The target is a DNA-binding transcriptional regulator of the ArsR family from Aeromonadales, possibly a single domain of the full protein.

Target sequence: MSENAIDLTPEEIDAIKSQMIASDDALVMSEFFKALSDPTRLNMVHALLLHKWLCVSDIASLVELSKSAVSHQLAYMRINKLVRVKREGRKVFYALNDSHVESVFALALSHIKE

Starting binder, a 63-residue miniprotein: QPEEFTADDAIDIIEDLAEAFKDDPKFKAEAKKAIKRIKTSDLDEDELIDIVFELADEWAEKQ

Predicted complex (target, then binder):
């Protein structure tokens, strides 16, 4: 009876408001999730999680797309900071941008599999 | 397109990226420079991929 949920007081509302995400941060975060919200890009993220530093040809083989389609997605993913790159000789290799991208994907995958 | 990655493939990607970021005239200008490089040079697949990535990487770092 006395432990039932009750409406927040004005003071509790103000306290929560002071900790809420800023609107600029919410926008940036929204674009990050938008960049991940595509099955093709999710397949590519998974490939890069399973093996760090893949070239375009290997990614294309793994996700069964043309090099042109993969290159387009990688350029888009780089602009949105989902991937990073290194050059080894004449070839360009890709990895997930950082451990946060890895963790978000792994957690989402774990969630959908229970 | 065929299995091989061509100059036309690279140009198509750059044009699509520039259209997506059309509100940024600097972005568009860099895309035009990259396309001109591709059209005026005899580049192999690795060089073409490198140009596309170099453009994307430069834009990512300017944000």
């Amino acid at each position: 009876m006395s432990e039932n949920a009750i409406d927040l007081t004005p003071e509790e509302i103000d306290a929560i408001k002071s900790q809420m995400i800023a609107s600029d941060d919410a926008l940036v975060m929204s674009e990050f999730f938008k960049a991940l919200s595509d099955p093709t890009r999710l397949n590519m993220v998974h490939a890069l999680l399973l093996h760090k530093w893949l070239c375009v040809s290997d990614i294309a083989s793994l996700v069964e797309l043309s090099k042109s389609a993969v290159s387009h997605q990688l350029a888009y993913m780089r602009i949105n900071k989902l991937v990073r790159v290194k050059r080894e000789g004449r070839k360009v290799f890709y990895a997930l941008n950082d451990s946060h991208v890895e963790s978000v994907f792994a957690l989402a995958l774990s969630h959908i599999k229970e | 397109q065929p299995e091989e990655f061509t100059a036309d493939d690279a140009i198509d990607i750059i044009e699509d990226l520039a259209e997506a970021f059309k509100d940024d005239p600097k972005f568009k200008a860099e895309a035009k420079k990259a396309i001109k490089r591709i059209k005026t040079s005899d580049l192999d697949e690795d060089e073409l991929i490198d140009i596309v990535f170099e453009l994307a990487d430069e834009w990512a770092e300017k944000q």

The site on the target includes a helix running from Lys67 to Ile79, a neighboring helix bearing Val56, and strands bearing Val85, Arg87, Val92 and Tyr94. All structures and binding effects described here are computed, not measured in a laboratory. Each mutant is compared with its parent, the best design up to that point.

## Mutant 1: F5M

Taken on its own, F5M is predicted to favor binding. In the binder's N-terminal loop, Phe5 lies against target Lys67, Ser68 and Ser71, whereas Met5 touches only the serines. Binder Pro2 now meets target Ser61, and binder Glu3 forms a backbone hydrogen bond with target Lys67, so the flexible methionine may let the loop settle closer. Farther away, binder Glu54 gains a salt bridge to target Arg87, and binder Ala60 loses contact with target Ile79. This mutant becomes the parent.

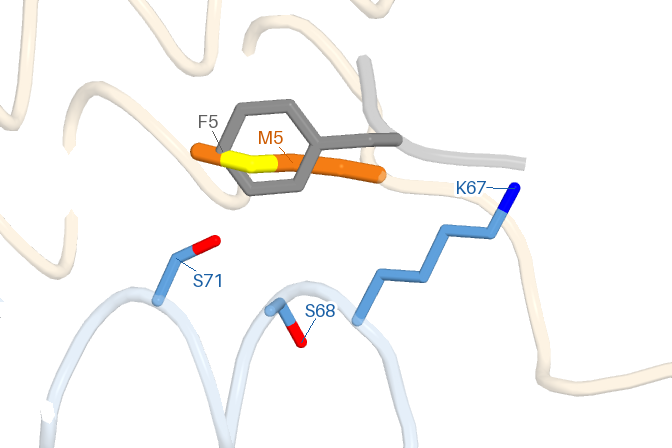
F5M beside target Lys67, Ser68 and Ser71, with the old side chain gray, the new one orange and target residues blue. Here and below, any dashes link polar atoms that lie close in one sampled model; the text counts only contacts that most of the models share.

## Mutant 2: D50G

Were the binder to take on D50G, the predicted result would be an improvement in binding. Asp50, in helix 3, forms a salt bridge with target Arg87; glycine only grazes Arg87 and Val92. Binder Phe53 gains contact with target Val92, suggesting that removing the side chain lets the helix sit closer to the strands. D50G is carried forward alongside F5M.

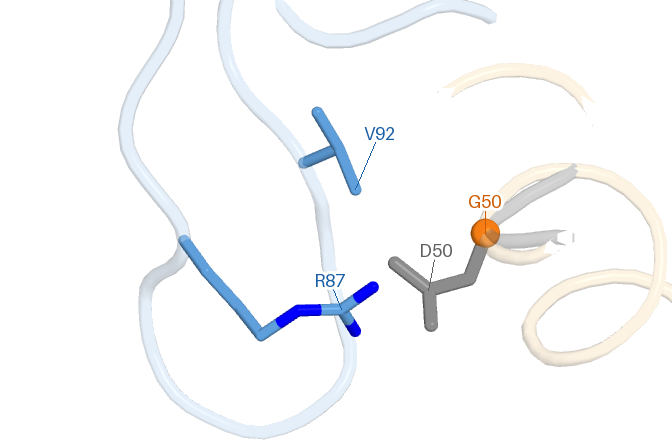
D50G with target Arg87 and Val92.

## Mutant 3: D46S

By the model's reckoning, the D46S mutant is a far weaker binder than the parent. Asp46, in helix 3, makes only marginal contact with target Arg90 and Lys91, yet the serine mutant cannot be placed reliably on the target. Attraction to these basic residues may matter, but the contacts alone do not explain so large an effect. Asp46 stays.

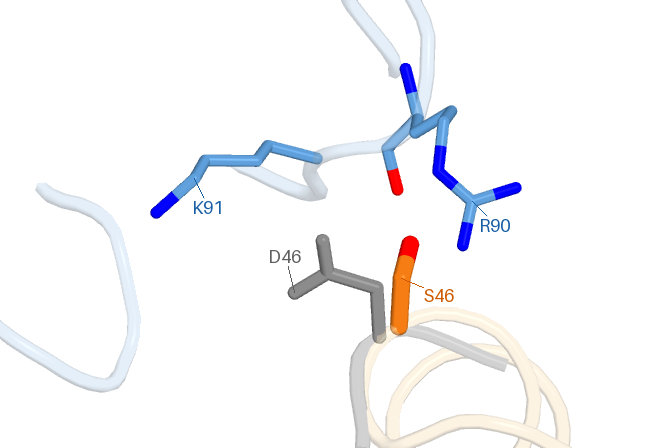
D46S laid onto the parent's pose, near target Arg90 and Lys91.

## Mutant 4: I49F

By itself, I49F appears binding-neutral in the prediction. Ile49, in helix 3, rests on target Val56. Phenylalanine keeps that contact and reaches target Lys67, while binder Leu17 loses target Tyr76. There seems to be room for a larger hydrophobic group but no reward for it, and Ile49 is retained.

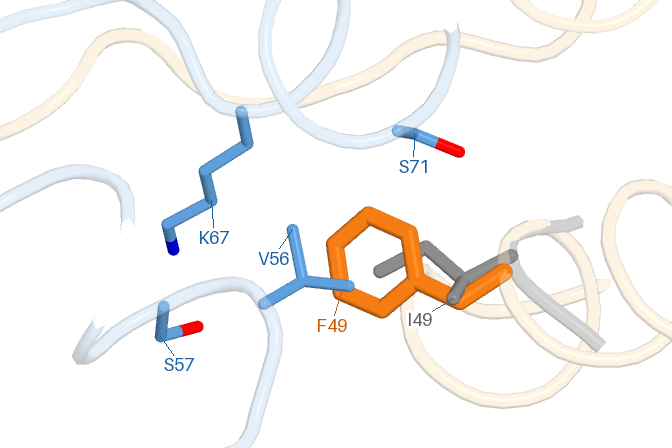
I49F with target Val56, Ser57, Lys67 and Ser71.

## Mutant 5: M5K

With M5K, the expected result is a large loss of binding. Met5 lies against target Ser68 and Ser71; with lysine, no dependable binding arrangement emerges. The side chains are similar in length, so the likely problem is a positive charge brought close to target Lys67. The parent is unchanged.

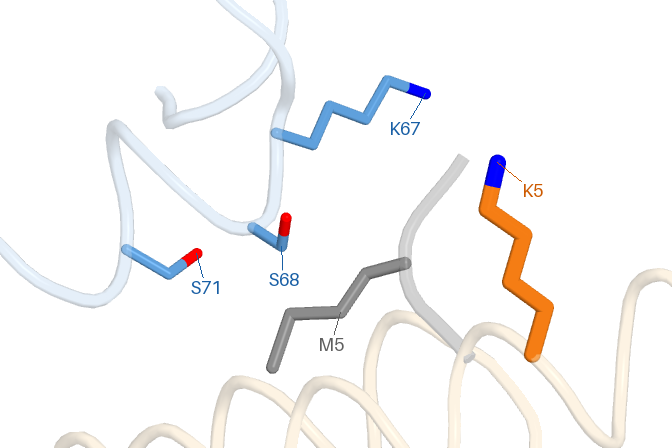
M5K laid onto the parent's pose, near target Lys67, Ser68 and Ser71.

## Mutant 6: F53E

The model rates the F53E mutant about as good a binder as the parent. Phe53, in helix 3, covers target Val85, Val92 and Tyr94. Glutamate touches the same residues and adds a salt bridge to target Arg87, while binder Leu17 loses target Tyr76. The ion pair may offset the cost of putting a charge on a hydrophobic patch. The substitution is not adopted.

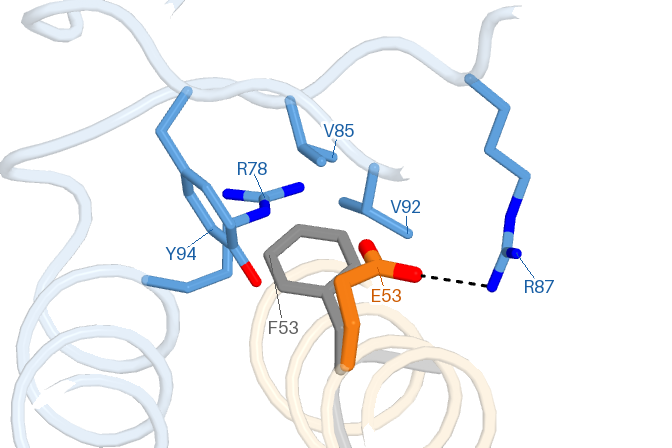
F53E with target Arg78, Val85, Arg87, Val92 and Tyr94.

## Mutant 7: E45Y

On its own, E45Y is predicted to strongly disfavor binding. Glu45, in helix 3, lies along target Lys67 and forms a salt bridge with it. The tyrosine mutant has no reliable position on the target. Charge and bulk change together here, so this mutant cannot separate their effects. Glu45 stays.

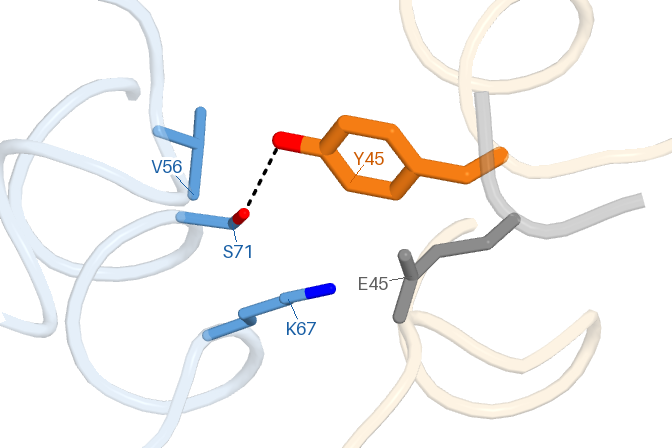
E45Y with target Val56, Lys67 and Ser71.

## Mutant 8: E45W

Were the binder to take on E45W, the modelled result would be a large loss of binding. Tryptophan cannot form the salt bridge to target Lys67, and the model finds no convincing complex. A large, rigid ring may not fit where the flexible glutamate does. The parent stands.

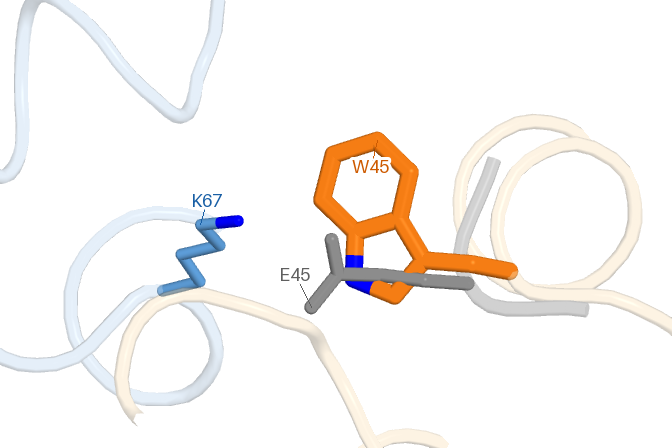
E45W laid onto the parent's pose, beside target Lys67.

## Mutant 9: F53A

By the model's reckoning, the F53A mutant is a stronger binder than the parent. Alanine keeps the contact with target Val92 but gives up Val85 and Tyr94, and binder Leu17 loses target Tyr76. These losses do not explain the gain. Since glutamate is neutral and alanine favorable, one inference is that a small side chain lets helix 3 seat more comfortably on the strands. F53A joins F5M/D50G in the parent.

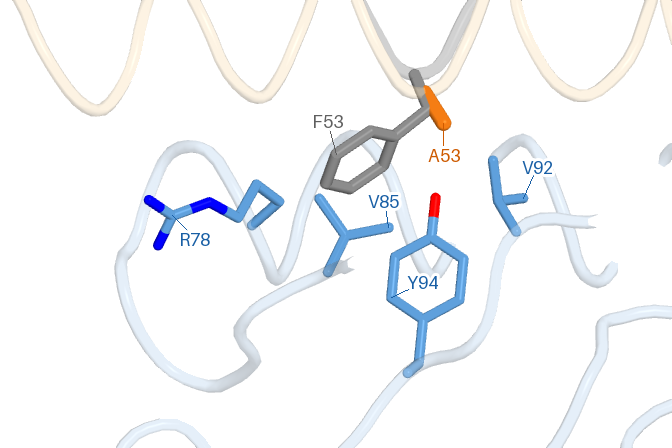
F53A with target Arg78, Val85, Val92 and Tyr94.

## Mutant 10: W59D

Taken alone, W59D is computed to be strongly unfavorable for binding. Trp59, late in helix 3, rests against target Ile79, and the aspartate mutant cannot be docked with confidence. A short, charged side chain is a poor partner for isoleucine, and losing the tryptophan may also loosen the binder's own fold. Trp59 is kept.

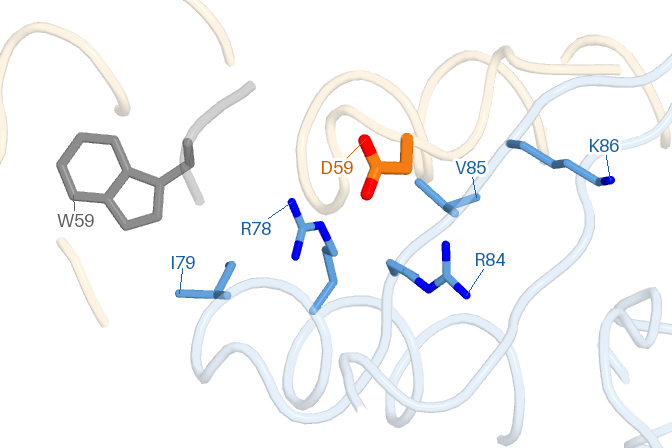
W59D laid onto the parent's pose, near target Arg78, Ile79, Arg84, Val85 and Lys86.

## Mutant 11: F21K

With F21K, the prediction is essentially no change in binding. Phe21, in the loop after helix 1, also contacts target Ile79, which lysine only brushes. Binder Leu17 gains contact with Ile79 and may compensate. The parent keeps Phe21.

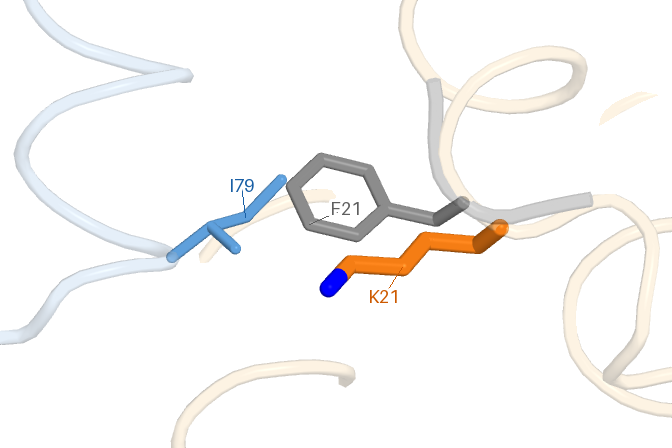
F21K beside target Ile79.

## Mutant 12: I13V

In the model, the I13V mutant binds about as well as the parent. Ile13, in helix 1, spans target Ser68, Ser71 and His72, while the shorter valine reaches only His72. New contacts from binder Leu17 to target His72 and from binder Phe21 to target Tyr76 may make up the difference. Ile13 remains.

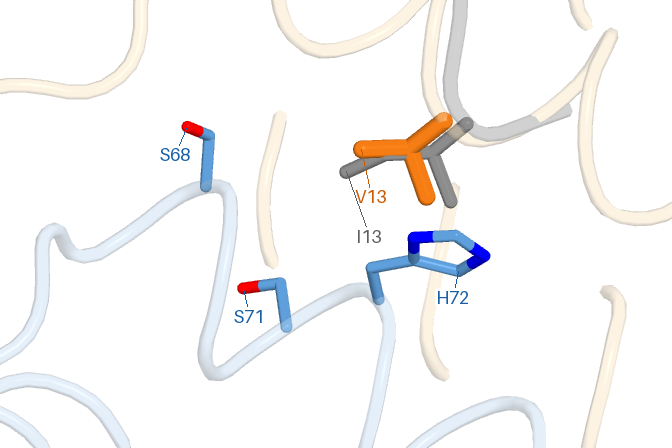
I13V with target Ser68, Ser71 and His72.

## Mutant 13: D9A

Taken on its own, D9A is predicted to be binding-neutral. Asp9, in helix 1, sits against target Ser68, which alanine scarcely reaches. Binder Met5 and Ile13 also lose contact with target Ser71. These contacts with small polar residues seem dispensable, but the substitution brings no gain and is not kept.

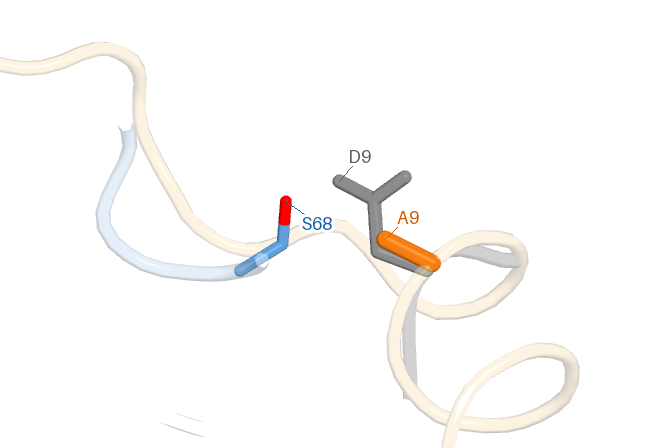
D9A beside target Ser68.

## Mutant 14: E3T

Were the binder to take on E3T, binding would be expected to stay about the same. Both residues make the backbone hydrogen bond from the N-terminal loop to target Lys67, and threonine also touches target Ser66. A main-chain interaction needs no particular side chain, which probably explains the tolerance. Glu3 stays.

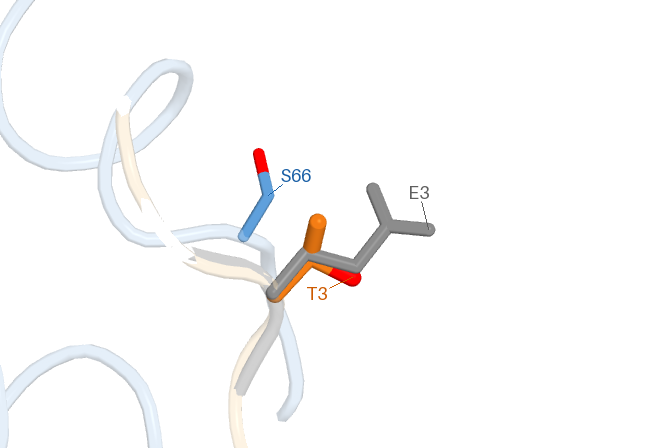
E3T beside target Ser66.

## Mutant 15: E45D

By the model's reckoning, the E45D mutant is on a par with the parent. The shorter aspartate keeps the salt bridge to target Lys67 but no longer lies along it. Binder Ile49 picks up contact with that lysine, while binder Met5 loses target Ser71. Either acid seems to serve, and the parent is unchanged.

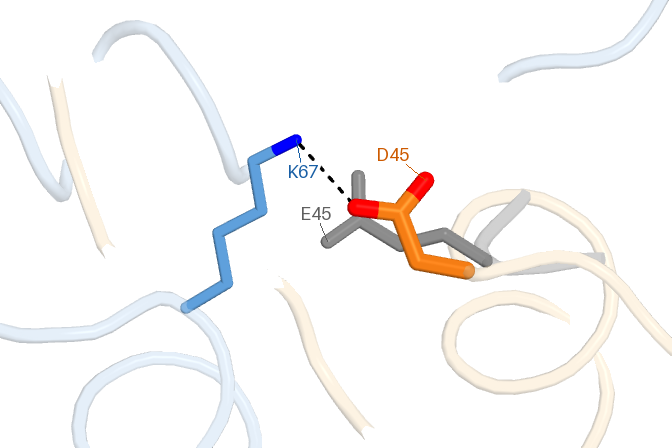
E45D beside target Lys67.

## Mutant 16: M5K

Made in the parent that now includes F53A, M5K is predicted to strongly disfavor binding. Lys5 holds no lasting contact with the target, where methionine touches Ser68 and Ser71. Binder Pro2 also loses target Ala60, Ser61 and Lys67, although binder Asp46 gains packing against target Lys91. The charge appears to release the whole N-terminal loop, so Met5 is retained.

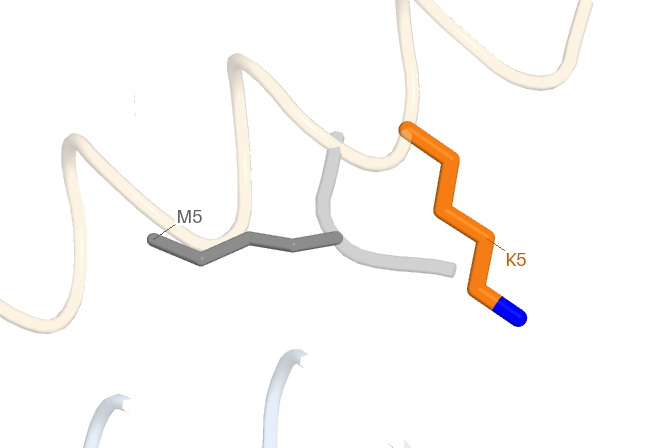
M5K with the parent laid onto the mutant's pose, and no target residue close enough to be drawn.

## Mutant 17: A60W

With A60W, the computed result is a loss of binding. Binder Ala60, near the end of helix 3, touches target Arg78. Tryptophan keeps that contact and extends to target Lys81, but distant binder Ile13 loses target Ser71. The ring may shift the binder slightly, costing more than it adds. Alanine stays.

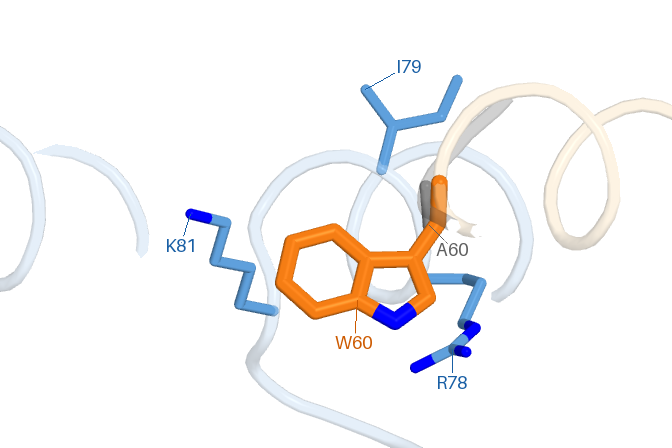
A60W with target Arg78, Ile79 and Lys81.

## Mutant 18: A56V

The model judges the A56V mutant about as good a binder as the parent. At binder position 56, in helix 3, alanine and valine both contact target Ala75, Arg78 and Ile79. Binder Asp46 gains packing against target Lys91, and binder Met5 loses target Ser71. The slightly larger hydrophobic group seems to fit without benefit and is not adopted.

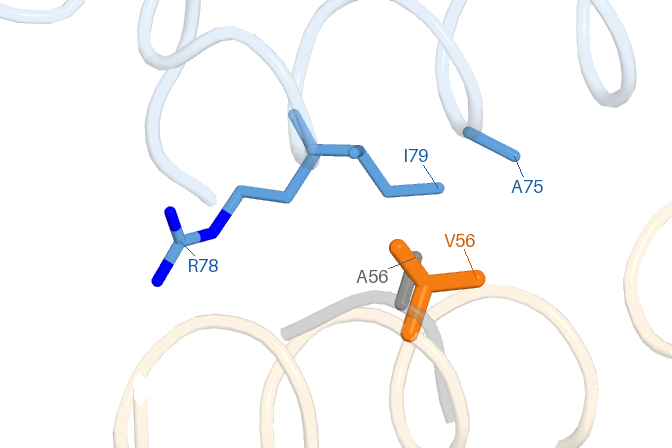
A56V with target Ala75, Arg78 and Ile79.

## Mutant 19: E45Q

By itself, E45Q appears binding-neutral in the prediction. Glutamine still lies along target Lys67 but forms no salt bridge, and binder Asp46 loses its own bridge to target Lys91. The charge at position 45 thus seems optional, which points to bulk or shape as the problem with tyrosine and tryptophan. Glu45 is kept.

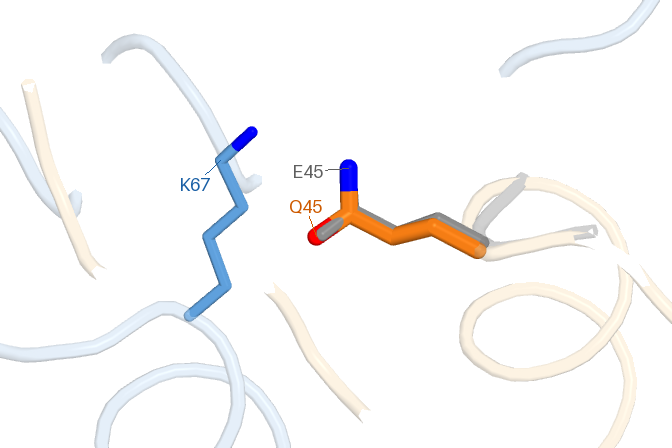
E45Q beside target Lys67.

## The resulting design

The best design is F5M/D50G/F53A. It is predicted to bind far better than the starting binder, with a confidently modelled interface.

Final sequence: QPEEMTADDAIDIIEDLAEAFKDDPKFKAEAKKAIKRIKTSDLDEDELIGIVAELADEWAEKQ

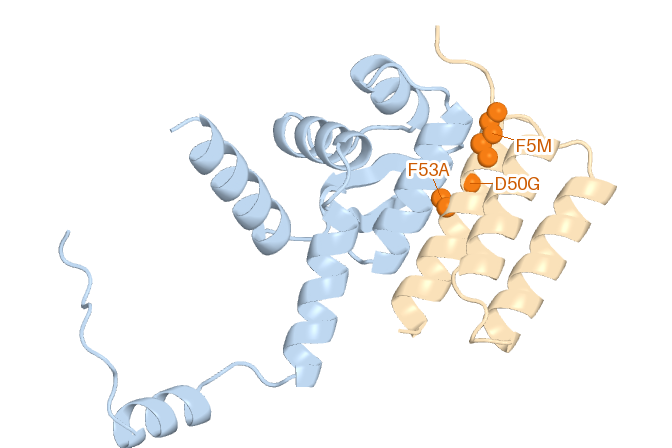
The final complex, with the target pale blue, the binder pale orange and the side chains that differ from the start as orange spheres.

## What this target wants from a binder

The predictions favor small residues where helix 3 crosses the target's strands near Val92: glycine at binder position 50 and alanine at 53. They also favor methionine at 5, where the N-terminal loop meets target Ser68 and Ser71, and tryptophan at 59 against target Ile79. Position 45 suits a modest acidic or polar side chain beside target Lys67.

Acidic binder residues complement the site's basic ones, with Asp44 pairing with target Arg90, Asp46 with Lys91, Glu54 with Arg87, and Asp57 and Glu61 with Arg78. Of these, only Asp46 is varied, and the predictions strongly favor keeping it. Binder positions 3, 9, 13, 21, 49 and 56 each tolerate the substitution tried.

The predictions argue against lysine at 5, large aromatic rings at 45 or 60, serine at 46 and aspartate at 59. On this surface, they favor a comfortable fit over added bulk or contact for its own sake.